# Shaping an antibody interface against a GGDEF domain-containing protein

The target, a GGDEF domain-containing protein from Oscillospiraceae: MKSWLHEKAQNAAPDDTAMVLRTDMGGLKAINDTFGHAEGDYGIRTVSNVVQSITSNDEICVRTGGDEFCLIGIGKYADDEPQRRTERFLKTLEAVGRSPDKPYEITASIGWASAPYSENVVSELLKTADERMYENKLMRKKNRI

The starting antibody Fv: VH: QVQLQESGPGLVKPSETLSLTCTVSGFSDDLEVFHWVRQAPGKGLEWLGVIRGNGITNYNTPFTSRLTISVDTSKNQFSLKLSSVTAADTAVYYCARYDDSAELHWGQGTLVTVSS VL: EIVLTQSPDFQSVTPKEKVTITCRASQSVSSYLHWYQQKPDQSPKLLIKHASTLVSGIPSRFSGSGSGTDFTLTINSLEAEDAATYYCQQSQSSPETFGQGTKLEIK

Co-folded model of the target and the binder:
């Protein structure tokens, strides 16, 4: 992440946008505790693969924790690009995360932030996306049963 | 501090159903996972299965036809029923749960003897 | 299912000596291998989690090492109170399994 950000800072245009999406897998501890860590690892890999599937060649996908991922991009983005990426993430995860061969569903919470590019903006966007991911996590918990 | 307490009959007749209850202090959400483990006299530990607070179960393969684990979140309890018991089911039965630090906390155990 | 094989089954040991107990898994369990101590008429007590992490309140003479398939529990200076049966347990794959146990006695 550090070297990628450094390289992009050297090549960023004045009118570029920074975009950050953050995700975490839902219910990982319960999957580990019920079915073992091999099944929890499968869940993590599934979420990772979905994040990678919506990441372009000019962007970076980073694992930021055991069950947390982020997508970072610097470039020309339409105002609704973060929302479209979020929608693709959720649709893809729903499709691959509900397998008849698994006694559990793989879910995730997601949050995003974007702003005009400036030298320190990515760190601020990471914080904002994290807060929005946490709000999404709380909303998803309230909607269970 | 999490505490678990097993309870149930100490003696069960062959071919009948063994029934045990575990009472858990601090049982608070449907993502909690509870284990049953047993130990025959002079033998090692055998994992029987688990239940999540929302009722999802996972049973060890030899027991899938005889074992039922259930949960009552309103009473902070989960239970085990093992049908068609034989003398081979004589054991100390433990309930257990993982805490947030991935440490397994055990109850004190209860001996169940299968004898006519 | 993953079979855990402990060695030795039994050991008689002089106080203050170093004790080594091994656990071999039939398949990789990564670092999801845990060590328990059990004394007569007591429930198992967790000593080491995730191969090498000492549980709070456990004496520092206990240590664990290994990953994958080969794991070791070490007691660096055995005390009389360490006479017990020791079990390894894996949580990598369901069903969770235990080793057959290693009984330590004091000479």
């Amino acid at each position: 992440m550090k070297s990628w950000l450094h390289e992009k800072a050297q090549n960023a245009a004045p009118d570029d946008t920074a975009m950050v999406l953050r995700t975490d897998m839902g219910g990982l501890k319960a999957i580990n505790d019920t079915f073992g860590h091999a099944e929890g690892d499968y869940g993590i890999r599934t979420v990772s693969n979905v994040v990678q599937s919506i990441t372009s060649n000019d962007e970076i996908c980073v694992r930021t924790g055991g069950d947390e991922f982020c997508l970072i991009g610097i470039g020309k983005y339409a105002d609704d690009e973060p929302q479209r990426r979020t929608e693709r993430f959720l649709k893809t995860l729903e499709a691959v995360g509900r397998s008849p061969d698994k006694p559990y569903e793989i879910t995730a919470s997601i949050g995003w932030a974007s702003a005009p590019y400036s030298e320190n903006v990515v760190s601020e966007l990471l914080k904002t996306a994290d807060e929005r991911m946490y709000e999404n996590k709380l909303m998803r918990k309230k909607n269970r049963i | 501090q999490v505490q678990l307490q097993e309870s149930g009959p100490g003696l069960v007749k062959p071919s009948e159903t063994l029934s045990l209850t575990c009472t858990v202090s601090g049982f608070s959400d449907d993502l909690e996972v509870f284990h049953w483990v047993r130990q025959a006299p002079g033998k090692g530990l055998e994992w029987l299965g688990v239940i999540r607070g929302n009722g999802i179960t996972n049973y060890n393969t030899p027991f899938t036809s005889r074992l039922t684990i259930s949960v009552d979140t309103s009473k902070n309890q989960f239970s085990l029923k093992l049908s068609s018991v034989t003398a081979a089911d004589t054991a100390v039965y433990y309930c257990a749960r993982y805490d947030d630090s991935a440490e397994l906390h055990w109850g004190q155990g209860t001996l169940v003897t299968v004898s006519s | 299912e993953i079979v855990l094989t402990q060695s030795p089954d039994f050991q008689s040991v002089t106080p203050k000596e170093k004790v080594t107990i091994t656990c071999r898994a039939s398949q990789s369990v990564s670092s999801y291998l845990h060590w328990y101590q059990q004394k007569p008429d007591q429930s198992p007590k967790l000593l080491i989690k995730h191969a090498s992490t000492l549980v709070s309140g456990i004496p520092s003479r206990f240590s664990g090492s290994g990953s994958g398939t080969d794991f070791t529990l070490t007691i660096n200076s055995l005390e009389a109170e360490d006479a017990a049966t020791y079990y390894c347990q894996q949580s990598q794959s369901s069903p969770e399994t235990f080793g057959q146990g290693t009984k330590l006695e004091i000479k």

The site centered on the target's stretch from Lys29 to Ala38, helical apart from a turn at Gly36, with Lys141 and Arg144 nearby. At the start, the heavy chain touched Ala30, Asp33, Thr34 and Phe35, while the light chain met Phe35, His37 and Ala38.

Antibody residues carry H: for the heavy chain or L: for the light chain, and target residues have no prefix. Numbering is sequential along each chain rather than following an antibody scheme. All structures and binding outcomes here were computed, not measured.

## The heavy-chain loops around Asp33 and Thr34

Trial 1 introduced H:Arg52Gln, which was predicted to improve binding greatly. The arginine in CDR-H2 had rested against Ala30, whereas the glutamine lay against Thr34 and hydrogen-bonded to it. H:Tyr98 also gained a backbone hydrogen bond to Lys29. A shorter, neutral amide probably suited the small, polar threonine better than a long, charged side chain did. This design became the running best.

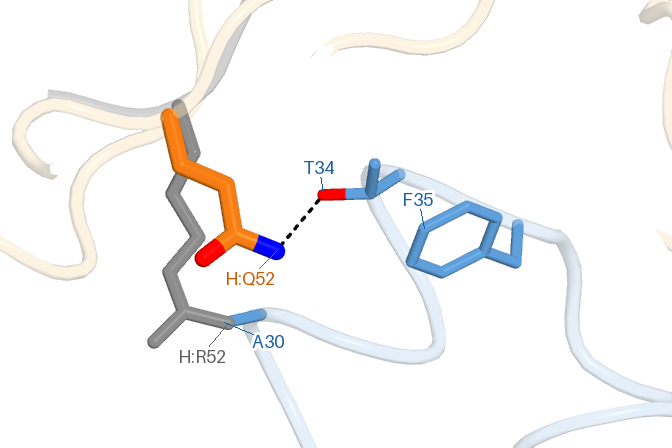
H:Arg52Gln beside Ala30, Thr34 and Phe35, with the old side chain in gray, the new one in orange and target residues in blue. In every panel, a dashed line is a polar contact in that particular model; some don't hold up in repeat predictions, and the text doesn't count them.

In trial 2, H:Val33Ala/H:Gly53Ala/H:Glu103Lys ranked higher than the running best. H:Val33 in CDR-H1 had pressed against Ala30 and Asp33, while the alanine only grazed Asp33 and Thr34. Nearby, H:His35 gained a hydrogen bond to the Asp33 backbone. Neither H:53 nor H:103 held a steady target contact before or after. The smaller side chain at H:33 may have let the surfaces settle differently, but no replacement could be credited alone. All three were carried forward.

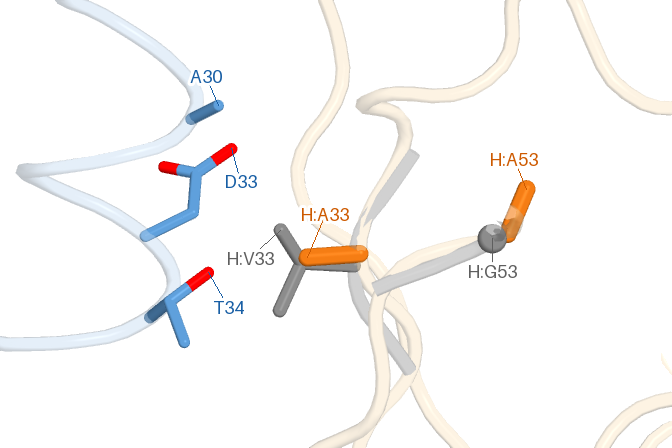
H:Val33Ala and H:Gly53Ala with target residues Ala30, Asp33 and Thr34.

Trial 3 made H:Ala102Asp/H:Lys103Glu, and predicted affinity rose. The alanine in CDR-H3 had lacked a stable partner, but the aspartate hydrogen-bonded to His37. H:103 returned to its starting glutamate, still without a lasting contact. The new bond plausibly outweighed the like charges now close together, H:Asp102 near Asp33 and H:Arg97 near Lys29, though the charge reversal at H:103 could also have contributed. The pair joined the running best.

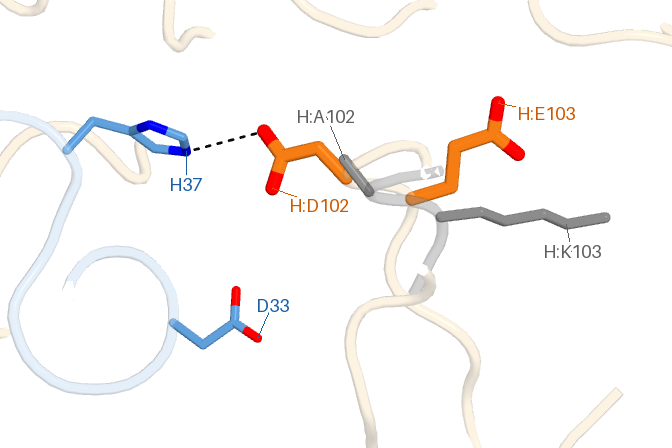
H:Ala102Asp/H:Lys103Glu with target residues Asp33 and His37.

## Phe35, His37 and the basic edge of the site

Trial 4 combined H:Ile56Phe/H:Asp100Trp/L:Tyr32Leu and underperformed in silico. H:Ile56 in CDR-H2 had only brushed Phe35, whereas the phenylalanine reached Thr34, Phe35 and Pro103. The tryptophan in CDR-H3 made fuller contact with Lys29, and the leucine in CDR-L1 stayed against His37, but H:Asp29 no longer leaned on Lys141. The added hydrophobic contact may not have made up for removing an acid near Lys29 or an aromatic ring beside His37. The running best stood.

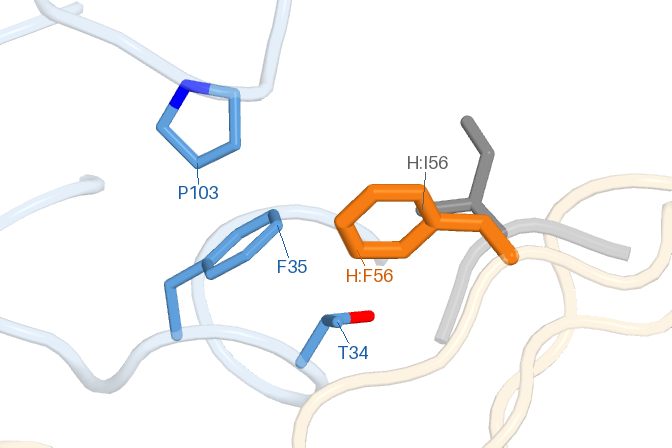
H:Ile56Phe with target residues Thr34, Phe35 and Pro103.

Trial 5, H:Asp29Ile/L:Tyr32Asn, was predicted to impair binding and was set aside. H:Asp29 in CDR-H1 had formed a salt bridge with Lys141, and the isoleucine found no steady partner. Its neighbors let go too: H:Asp30 lost its salt bridge to Arg144, and H:Leu31 left Ala30 and Arg144. The asparagine still touched His37, and H:Glu32 gained a salt bridge to Lys29. The loosening of CDR-H1 was a likely cause, although this trial, like the previous one, also removed L:Tyr32.

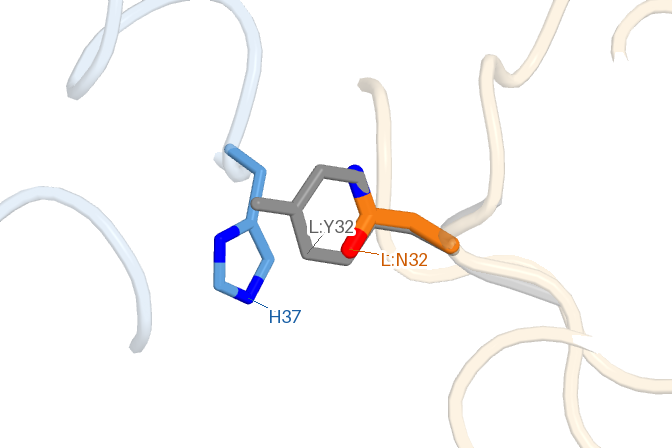
L:Tyr32Asn beside the target's His37.

With H:Gln52Met/H:Asn58Leu/H:Asp102Ala in trial 6, predicted affinity fell sharply, and none was kept. The old side chains had hydrogen-bonded to Thr34, the Thr34 backbone and His37, respectively. Now the methionine lay against Thr34 and Phe35, the leucine skimmed them, and the alanine made no stable contact. H:Ala33 and H:Ile56 fitted more snugly against the target, but nonpolar contact appeared to be a poor substitute for this set of hydrogen bonds.

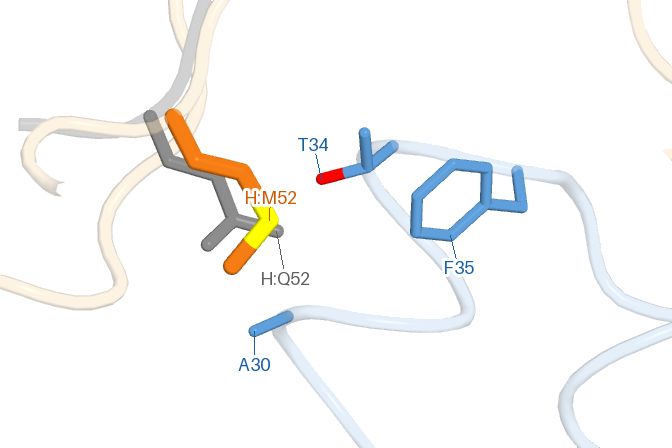
H:Gln52Met with target residues Ala30, Thr34 and Phe35.

Trial 7 brought H:Asp30Gln/H:Gln52His/L:Ser91His, which ranked lower. The histidine in CDR-L3 kept the serine's backbone bond to His37, added hydrogen bonds to the backbones of Asn32 and Asp33, and nestled against Asp33, Gly36 and His37. However, H:His52 traded the Thr34 bond for contact with Ala30, H:Gln30 lost the Arg144 salt bridge, and H:Asp29 and H:Leu31 lost packing. The heavy-chain losses probably outweighed the new light-chain contacts, and the running best was retained.

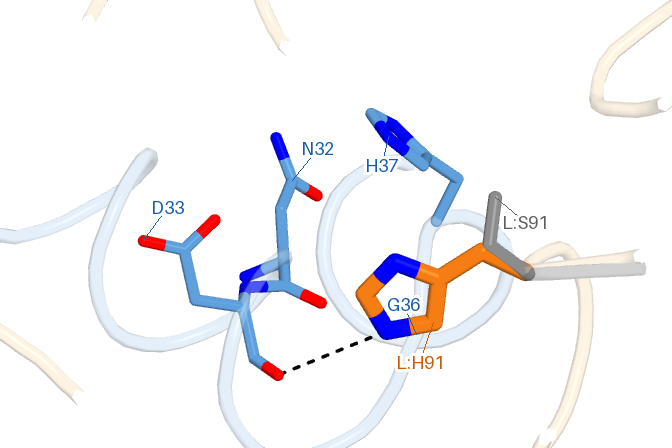
L:Ser91His with target residues Asn32, Asp33, Gly36 and His37.

In trial 8, H:Asp30Trp/L:Ser94Phe underperformed in silico by a wide margin and was dropped. The tryptophan gave up the Arg144 salt bridge without finding another partner, and the neighboring residues again lost packing against Lys141 and Arg144. In CDR-L3, the serine had sat against Phe35, yet the larger phenylalanine scarcely reached it. Either ring may have been too bulky for its position, and the lost charge could also have mattered.

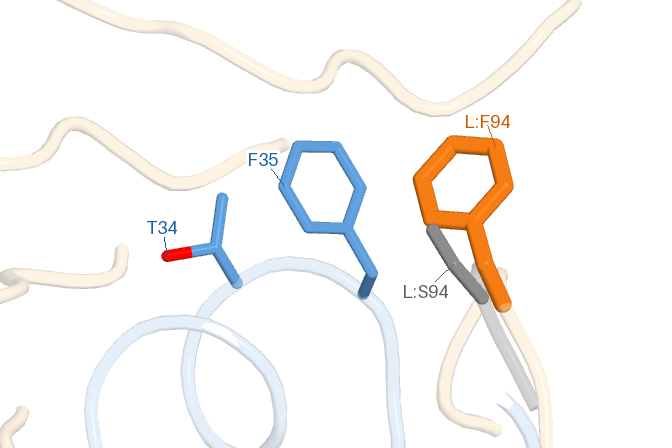
L:Ser94Phe with target residues Thr34 and Phe35.

## CDR-L3 and CDR-H3 along Lys29 to His37

Trial 9 tested L:Ser91Leu alone, and it ranked about level with the running best. The main-chain hydrogen bond to His37 persisted, as it could without any help from the serine hydroxyl. The leucine added side-chain contact with His37, and L:Tyr32 gained a hydrogen bond to Asp41, but these brought no clear predicted benefit, so serine stayed.

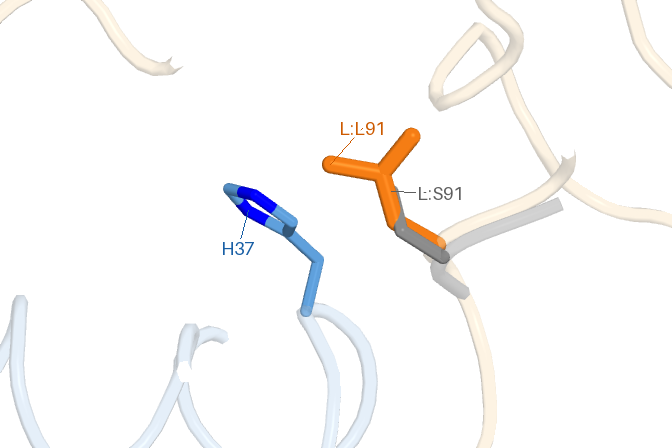
L:Ser91Leu beside the target's His37.

Trial 10, H:Asp30Gly/H:Tyr98Phe/L:Glu96Arg, lowered predicted affinity and was not carried forward. The glycine exchanged the Arg144 salt bridge for a glancing contact with Ile145. The phenylalanine in CDR-H3 remained against Asp33 but lost the backbone hydrogen bond to Lys29. In CDR-L3, where glutamate had hardly met Asp33, arginine bonded to the backbones of Asn32 and Asp33. Among other shifts, H:Asp102 gained a salt bridge to Lys29, while H:His35 lost its bond to Asp33. Removing H:Asp30 had again accompanied a decline, suggesting that its charge mattered, though it was never replaced alone.

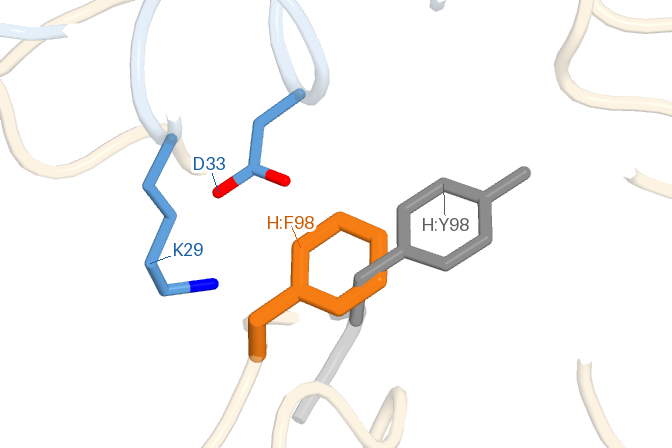
H:Tyr98Phe with target residues Lys29 and Asp33.

In trial 11, L:Ser91Ile left predicted binding essentially unchanged and was not adopted. Like leucine, isoleucine preserved the backbone bond and added contact with His37. Extra hydrophobic surface here seemed to be tolerated without being rewarded.

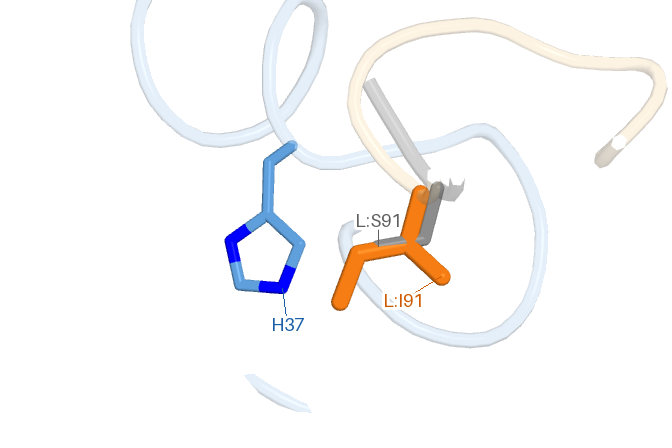
L:Ser91Ile beside the target's His37.

## The flanks at Arg144 and Ala38

Trial 12 made H:Leu31Glu, which performed about as well as the running best in silico. The glutamate in CDR-H1 touched Ala30 and Arg144 as the leucine had, without forming a salt bridge to the arginine. H:Asp29 lost its packing against Lys141, so that loss alone was unlikely to explain the earlier declines. Leucine was retained.

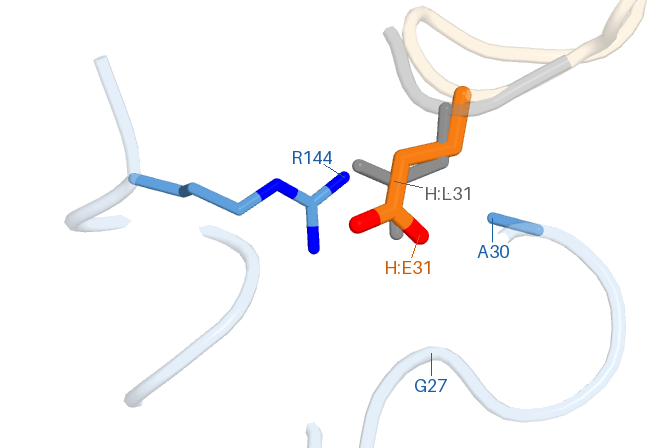
H:Leu31Glu with target residues Gly27, Ala30 and Arg144.

With L:Gln92Asp in trial 13, predicted affinity held about steady. The aspartate in CDR-L3 no longer rested on Ala38 but kept the main-chain hydrogen bonds to His37 and Ala38, and L:Tyr32 picked up a bond to Asp41. This position also appeared to work chiefly through its backbone. The running best kept its glutamine.

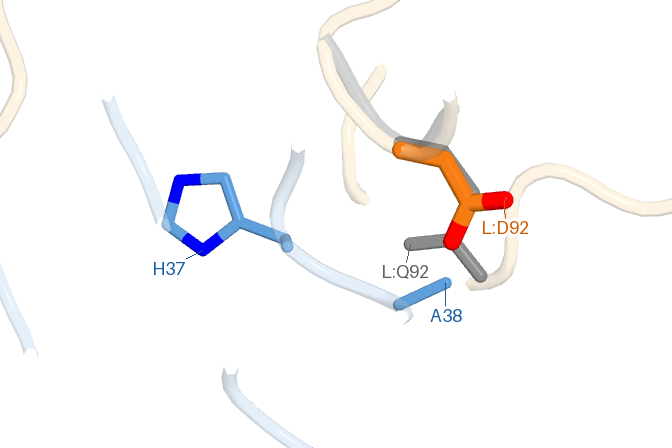
L:Gln92Asp with target residues His37 and Ala38.

Trial 14, L:Ser91Thr, ranked about the same as the running best and did not displace it. Threonine maintained the backbone bond to His37. The bond from H:His35 to Asp33 disappeared at no evident cost, a reason for caution in crediting it with the gain in trial 2.

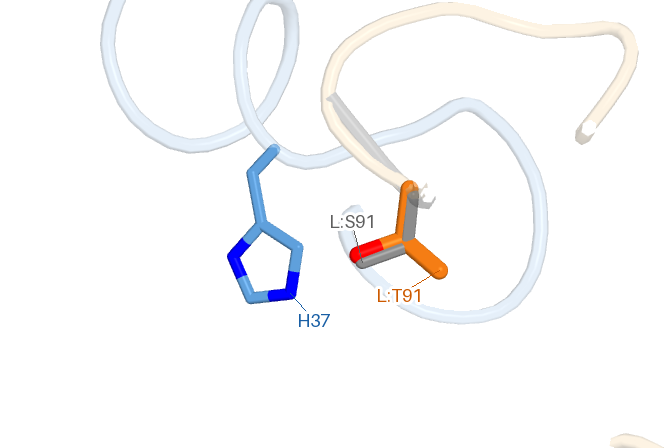
L:Ser91Thr beside the target's His37.

## The interface as a whole

The best design overall came from trial 3 and ranked far higher than the start, differing from it by H:Val33Ala/H:Arg52Gln/H:Gly53Ala/H:Ala102Asp. Its interface was predicted with confidence.

Its sequence: VH: QVQLQESGPGLVKPSETLSLTCTVSGFSDDLEAFHWVRQAPGKGLEWLGVIQANGITNYNTPFTSRLTISVDTSKNQFSLKLSSVTAADTAVYYCARYDDSDELHWGQGTLVTVSS VL: EIVLTQSPDFQSVTPKEKVTITCRASQSVSSYLHWYQQKPDQSPKLLIKHASTLVSGIPSRFSGSGSGTDFTLTINSLEAEDAATYYCQQSQSSPETFGQGTKLEIK

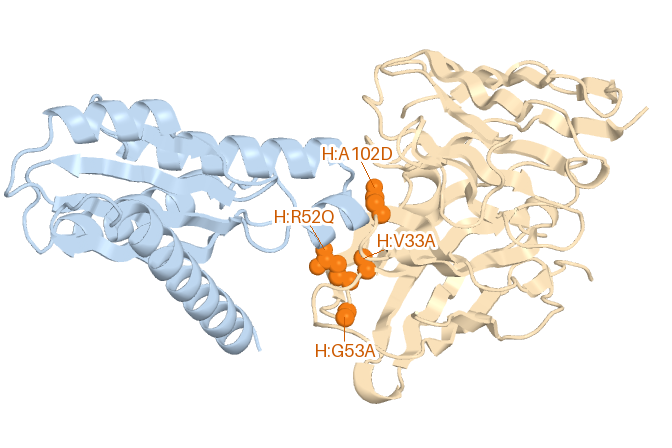
The whole final complex, with the target in pale blue, the antibody in pale orange and side chains that differ from the start as orange spheres.

Against this target, the predictions favored modestly sized polar side chains at the center of the site. Glutamine at H:52, bonded to Thr34, had the clearest support because it was tested alone. Combined replacements also pointed to asparagine at H:58 for the Thr34 backbone, aspartate at H:102 for His37, tyrosine at H:98 against Asp33, and a small residue at H:33. At the basic edge, they favored aspartates at H:29 and H:30, facing Lys141 and Arg144.

On the light chain, L:91 and L:92 held His37 and Ala38 through their backbones and, like H:31, accepted other side chains without predicted gain. Tyrosine at L:32 and serine at L:94 remained the safer choices beside His37 and Phe35. The predictions argued against stripping the acids from H:29 and H:30 or trading the central hydrogen bonds for hydrophobic bulk, even when the variant made new contacts.